The binder covered a surface made of helices and neighbouring loops on a heavy-metal-associated domain-containing protein from Alphaproteobacteria. Small and nonpolar side chains lined one part of this surface, while another carried exposed aspartates and led to the end of the chain. The binder was an antibody Fv, numbered here sequentially along each chain. All structures and binding effects below are predictions, not experimental findings.

Target sequence: MATFSIPSTSCGHCRAKVEKTIHALDAEAQIDFDMASRSINLRSRADPDSVQTALAAAGYPASLV

Starting Fv: VH: EVQLLQSGAELVRPGALVKLSCKASGFEPSALLLHWVKQRPEQGLEWFGWIFIILDKAIYDPKFQGKASITADTSSNTAYLQLSSLTSEDTAVYYCAGRSVFSGKRDYWGQGTSVTVSS VL: DVLMTQTPLSLPVSLGDQASISCRSSQSLLNSNGNNKLEWYLQKPGQSPKLLIYKGSNRASGVPDRFSGSGSGTDFTLKISRVEAEDLGVYYCFQYFQIPLTFGGGTKLEIK

Computed backbone of the complex, before any changes:
Amino acid sequence: MATFSIPSTSCGHCRAKVEKTIHALDAEAQIDFDMASRSINLRSRADPDSVQTALAAAGYPASLV
Amino acid sequence: EVQLLQSGAELVRPGALVKLSCKASGFEPSALLLHWVKQRPEQGLEWFGWIFIILDKAIYDPKFQGKASITADTSSNTAYLQLSSLTSEDTAVYYCAGRSVFSGKRDYWGQGTSVTVSS
Amino acid sequence: DVLMTQTPLSLPVSLGDQASISCRSSQSLLNSNGNNKLEWYLQKPGQSPKLLIYKGSNRASGVPDRFSGSGSGTDFTLKISRVEAEDLGVYYCFQYFQIPLTFGGGTKLEIK
């Protein structure tokens, strides 16, 4: 389980793009969004550093918390 | 097993444009992160960008963003490096290198593509 | 940019010697999850680089246990307990903490 802070997520459209990016790496990833804190909790086989890189490439810079 | 196969050597003139390829085979069709690394003759290694082939999304060293264009074709599992406005400083071996997004225990490197810029 | 400084630049050894290579980064490479975003590579003459150590101290698949990585934050060391002929080449440290990703300048391990 990894937690990412993604300050640039402010809308449902942004949530959908983040979700699509993560699921391209791991279709079975479980993603819990907290829109108030602009963060996610992620359960995935994908390495957290790789997820962070993919989110940045998609335009959503993220910090591991 | 995973193999990264790079395109052949290039001999080009200054100001020209070249497009190099790096085909990934033997991988599950998904989560491969590829780096592009430059090595000038008898010199060290210099990273200048990476790409997720599955996303066709690249991140660059800002110093190379106008020089290099990194793209991918997900259907052929191939990454591309395009170098523009070539000068003698671009004479180097260019490597693609990759890792699975699921494990960091093993890396894969292409054999390198030699680019020679000759006036 | 994160500056990666390797010492020494050249390390002549006899076979069977212990070798030690230092890598210092201009900022901490320790991630919030406790992992150091630092790798070691060996490039043998005429070959592509190959991963030896990932996350500062973990040996990559197939790497002999005579190779060990240690350190954290800004100071890292690669040790070879008994140098063999197949270990000769140039060693690079590499950080992927911050873009641009950067290599150290290399350390050439060669026979005296």

In the starting design, which was the first reference, heavy CDR-H2 lay against target L25 and the helix bearing T53, A54, A56 and A57. CDR-H3 met the target loop from R45 to D47, and light CDR-L1 reached target D49, Q52 and L64.

## Design 1: heavy F102→G

The ring of heavy F102, in CDR-H3, rested against target R45 and A46. Replacing it with glycine made predicted affinity fall sharply. No reliable pose emerged, but glycine removes the entire side chain and loosens the backbone, either of which could have unseated the loop.

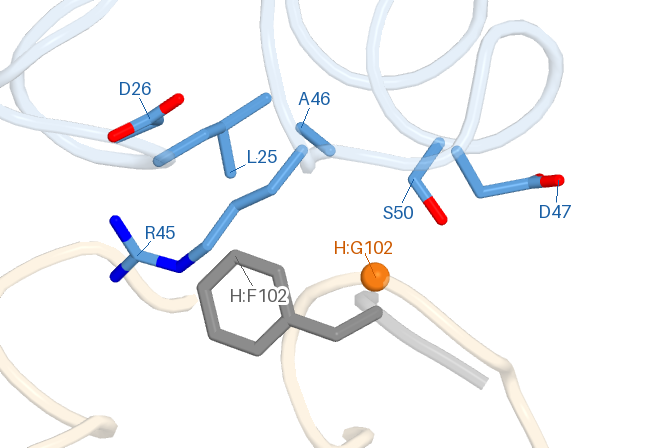
Heavy F102→G near target R45, A46 and D47, with the old side chain gray, the new residue orange and target residues blue. Only one of the repeated predictions is pictured each time, with dashes for its possible hydrogen bonds; the text goes by what most predictions agree on, which may be fewer bonds.

## Design 2: heavy L33→K and I59→F

Heavy L33 in CDR-H1 only grazed target T53, while heavy I59 in CDR-H2 lay against target A56 and A57. With lysine and phenylalanine in their places, the design was a poorer predicted binder. Its pose was too uncertain to assign contacts. A partly buried charge or an oversized ring might have been responsible, but neither edit was tested alone.

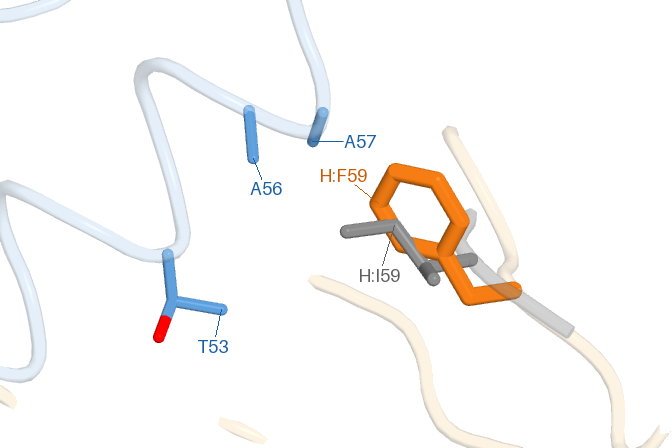
Heavy I59→F beside target T53, A56 and A57.

## Design 3: heavy I59→P

Proline replaced the heavy isoleucine that touched target A56 and A57. Predicted affinity was essentially unchanged, and the reference stayed. Proline retained the contact with A57 but not A56. Elsewhere, light N31 and N33 gained hydrogen bonds to target Q52 and D49, respectively, and light K55 paired with target D47, while light K37 lost its salt bridge to D49. These shifts may have offset one another.

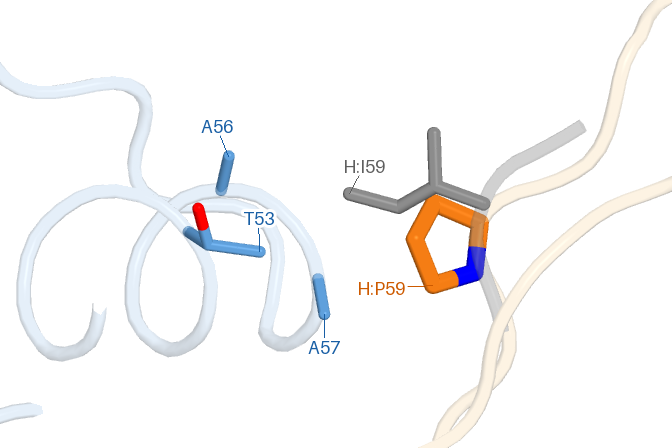
Heavy I59→P alongside target T53, A56 and A57.

## Design 4: heavy F102→N

The ring covering target R45 and A46 was exchanged for asparagine. This edit was predicted to weaken binding, and the complex could not be placed with confidence. A small polar amide was probably a poor substitute for a broad face able to lie along an arginine side chain and an alanine methyl group.

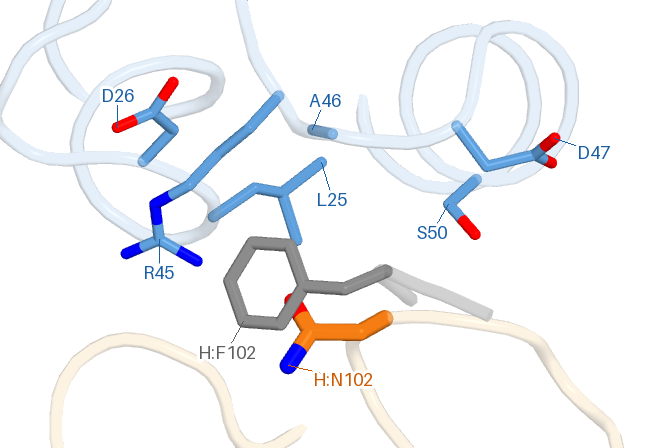
Heavy F102→N near target L25, R45, A46 and D47.

## Design 5: heavy G104→R

Heavy G104 in CDR-H3 had no consistent contact with the target. With arginine there, predicted affinity rose, and this design became the reference. The arginine itself only brushed target D47, but light K55 formed a salt bridge with that aspartate and light Y96 settled against target D49. Added positive charge plausibly suited this acidic patch, although replacing glycine may also have steadied the loop.

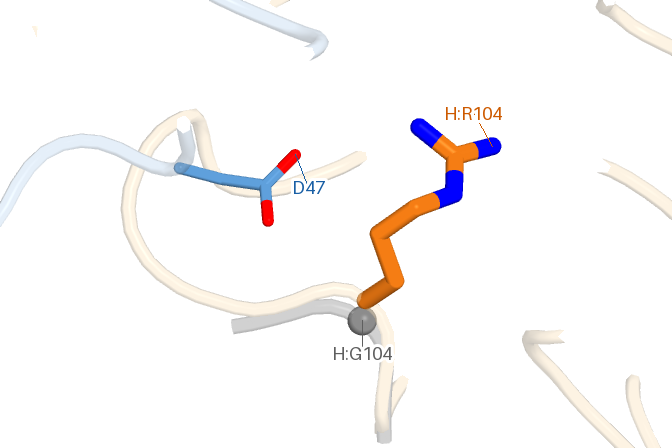
Heavy G104→R next to target D47.

## Design 6: heavy F102→V

Valine took the place of the phenylalanine lying on target R45 and A46. The predicted effect was negative. Valine still touched the same residues, so nonpolar character alone seemed insufficient. Together with the glycine and asparagine results, this suggested that the size or flat shape of the ring mattered.

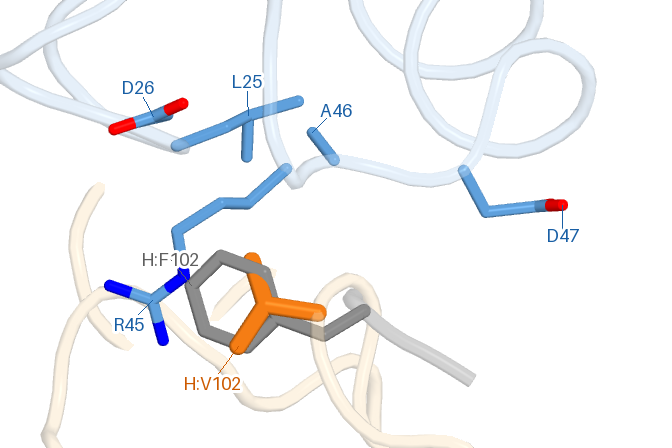
Heavy F102→V beside target R45, A46 and D47.

## Design 7: light N31→E and N35→S

Both edits lay in CDR-L1, where light N31 had made glancing contact with target D49, Q52 and L64, and light N35 with D49. The pair was predicted to strengthen binding and was carried into the new reference.

Light E31 lay against target L64 and hydrogen-bonded to its backbone, whereas light S35 made no lasting contact. Heavy R104 now pressed against target D47 and D49, forming a salt bridge with the latter, as light K37 packed less closely on D49. The longer glutamate may have anchored the target's tail, but the contributions of the two edits could not be separated.

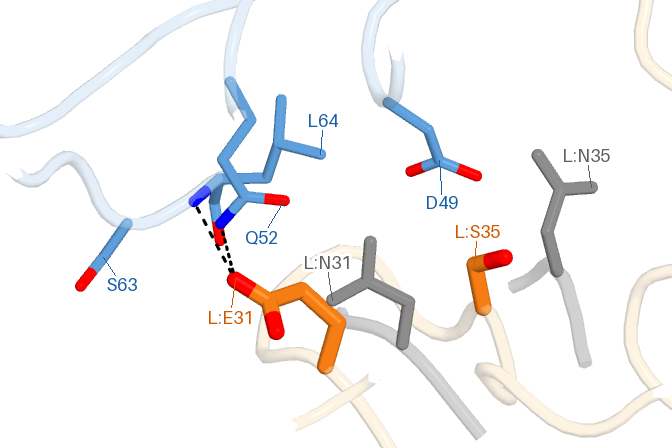
Light N31→E and N35→S near target D49, Q52, S63 and L64.

## Design 8: heavy S30→E and I59→P

Heavy S30 in CDR-H1 skimmed target A24 and L25, and heavy I59 still touched target A56 and A57. Substituting glutamate and proline left predicted affinity about level, so neither was kept. The glutamate found no steady partner, and proline again reached only A57. The contact with A56 appeared dispensable.

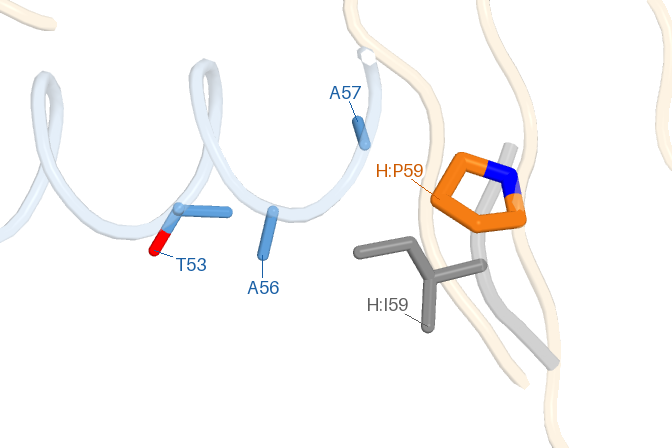
Heavy I59→P with target T53, A56 and A57.

## Design 9: heavy V101→L

Heavy V101 in CDR-H3 nestled against target L25 and A46, while its backbone hydrogen-bonded to target S50 and the backbone of D47. Predicted affinity was lower with leucine.

The new side chain touched L25 and S50, and the bond to S50 survived, but the A46 contact and the backbone bond to D47 disappeared. CDR-H2 contacts shifted too: heavy W50 gained target A56 and A57 and heavy F52 gained T21, while F52 lost T53, heavy L55 lost A54 and heavy I59 lost A56. Leucine branches farther from the backbone than valine, and that shape may have displaced the loop.

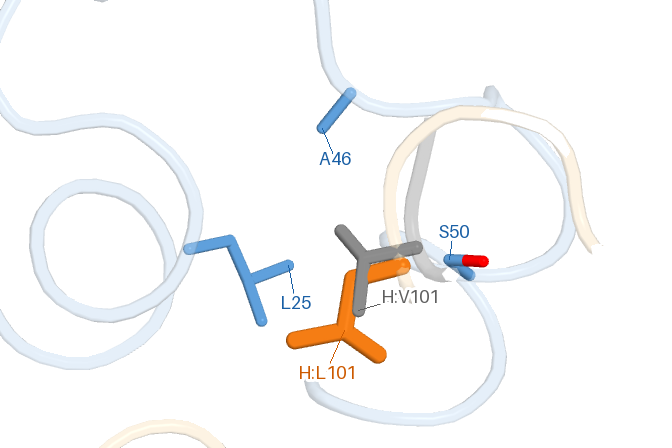
Heavy V101→L among target L25, A46 and S50.

## Design 10: heavy R104→N and light K37→L

Heavy R104 lay against target D47 and formed a salt bridge with D49. Light K37 also paired with D49 and hydrogen-bonded to target Q52. With asparagine and leucine in these positions, the design was a much poorer predicted binder.

Heavy N104 hydrogen-bonded to D47, but light L37 offered D49 only nonpolar contact. Although light K55 formed a salt bridge with D49, light E31 now sat near that like charge. Hydrogen bonds from heavy V101 to target S50, light E31 to L64 and light Y96 to D49 were lost. Stripping positive charge from beside the aspartates probably disrupted this network, though each edit's share was unknown.

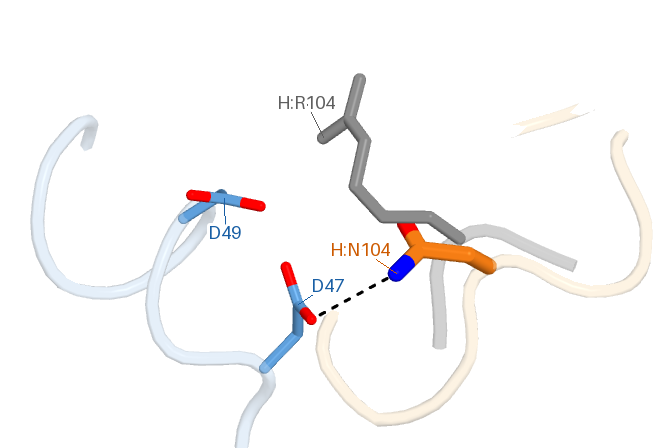
Heavy R104→N beside target D47 and D49.

## Design 11: heavy P29→I and V101→I

Heavy P29 in CDR-H1 had no steady target contact; heavy V101 touched target L25 and A46 and made backbone hydrogen bonds with D47 and S50. When both became isoleucine, predicted affinity was higher, and the design became the reference.

Heavy I29 remained off the interface. Heavy I101 gave up A46 but preserved the L25 contact and the backbone bonds. Heavy F52 gained target S50, heavy L55 gained L25, and light N33 formed a backbone bond with L64, while heavy I59 left A56 and A57. Isoleucine shares valine's branching next to the backbone, which may have preserved the loop's shape as bulk was added. An indirect contribution from I29 remained possible.

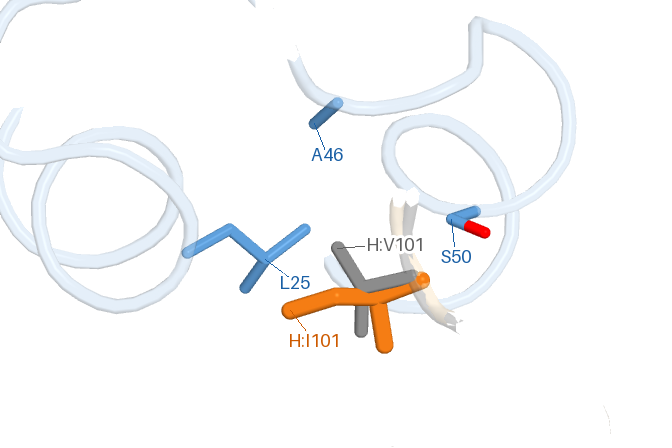
Heavy V101→I among target L25, A46 and S50.

## Design 12: heavy I101→M and R104→G

In the reference, heavy I101 touched target L25 and hydrogen-bonded through its backbone to D47 and S50, and heavy R104 lay across D47 and D49. Predicted affinity fell steeply with methionine and glycine.

Methionine kept the D47 bond and touched S50, but lost the L25 contact and the S50 bond. Glycine scarcely reached D47. Losing the arginine probably contributed, given design 5, and the unbranched methionine may have fitted less well too.

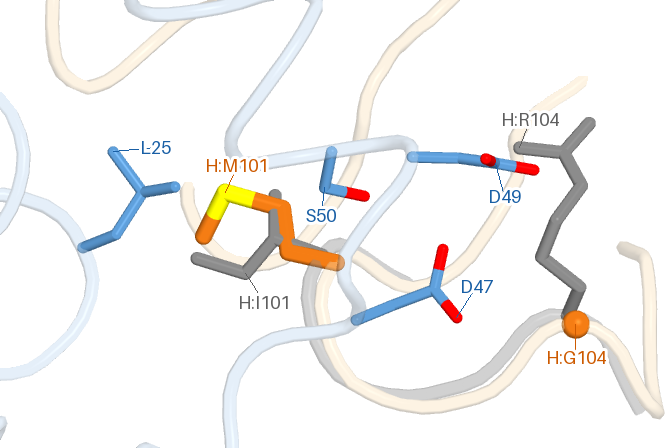
Heavy I101→M and R104→G with target L25, D47, D49 and S50.

## Design 13: heavy A31→K and K57→F

Heavy A31 in CDR-H1 had no regular target partner, while heavy K57 in CDR-H2 leaned on target A57. The predicted effect of substituting lysine and phenylalanine was neutral, and the reference stayed. Heavy K31 also made no steady contact, and the ring simply took over the contact with A57.

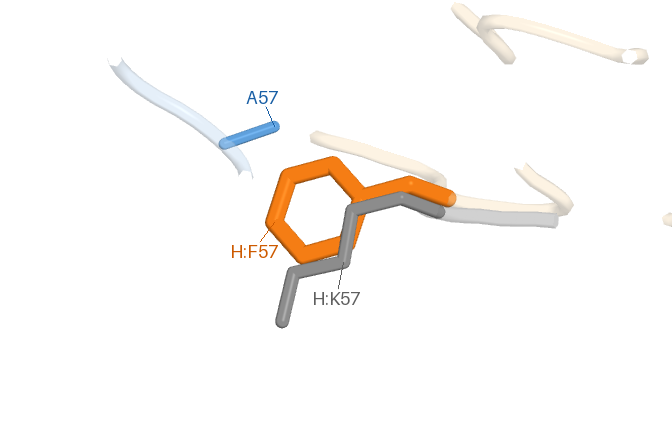
Heavy K57→F beside target A57.

## Design 14: heavy K57→F

The heavy lysine resting on target A57 was replaced by phenylalanine alone. Predicted affinity hardly moved, and the edit was not retained. The ring touched the same alanine, whose small methyl group probably offered no more to an aromatic face than to lysine's hydrocarbon stem.

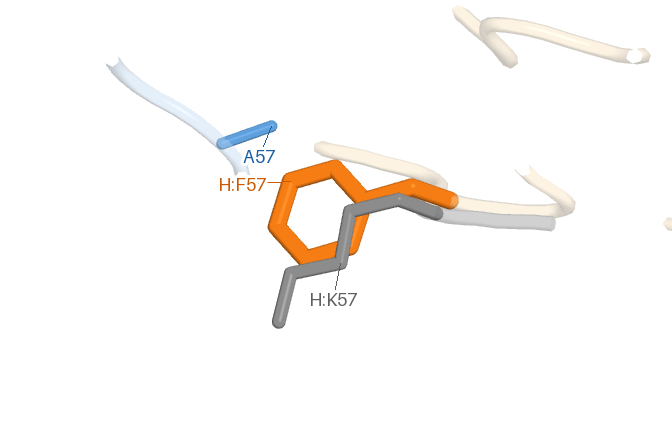
Heavy K57→F on its own, with target A57.

## Design 15: heavy K57→F and A58→T

The edit to heavy K57, which touched target A57, was combined with threonine at heavy A58, which had no consistent target contact. This design was neither a better nor a poorer predicted binder, and the reference stood. Phenylalanine again met A57 and threonine found no partner, consistent with a tolerant edge of the interface.

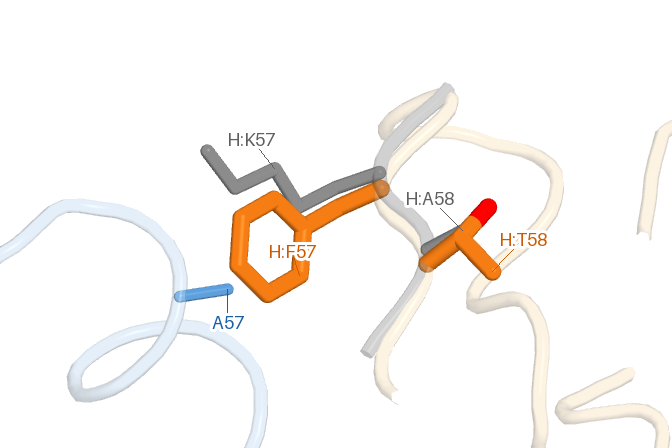
Heavy K57→F and A58→T near target A57.

## The resulting Fv

Design 11 was the best overall, carrying heavy P29→I, V101→I and G104→R with light N31→E and N35→S. Its predicted affinity was far higher than that of the start, and its interface was modelled with moderate confidence.

Final Fv: VH: EVQLLQSGAELVRPGALVKLSCKASGFEISALLLHWVKQRPEQGLEWFGWIFIILDKAIYDPKFQGKASITADTSSNTAYLQLSSLTSEDTAVYYCAGRSIFSRKRDYWGQGTSVTVSS VL: DVLMTQTPLSLPVSLGDQASISCRSSQSLLESNGSNKLEWYLQKPGQSPKLLIYKGSNRASGVPDRFSGSGSGTDFTLKISRVEAEDLGVYYCFQYFQIPLTFGGGTKLEIK

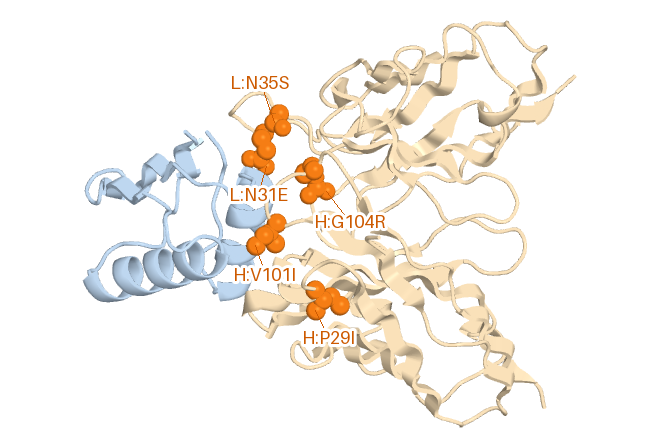
The whole final complex, with the target pale blue, the binder pale orange and side chains that differ from the start as orange spheres.

The predictions favored a CDR-H3 with a broad ring at heavy 102 over target R45 and A46, valine or isoleucine at heavy 101 against L25, and backbone bonds from that position to D47 and S50. Around the target's aspartates they favored positive and hydrogen-bonding groups: heavy R104 with light K37, K55 and Y96. Light E31, introduced together with S35, joined light S32 and N33 in holding the target's tail at L64 and V65. Heavy W50, F52 and L55 supplied nonpolar cover for target L25, T53 and A54, although they were never varied.

The predictions argued against shrinking heavy 102, placing leucine at heavy 101, removing positive charge beside target D47 and D49, and combining heavy K33 with F59. Phenylalanine at heavy 57 and proline at heavy 59 were tolerated but brought no predicted gain.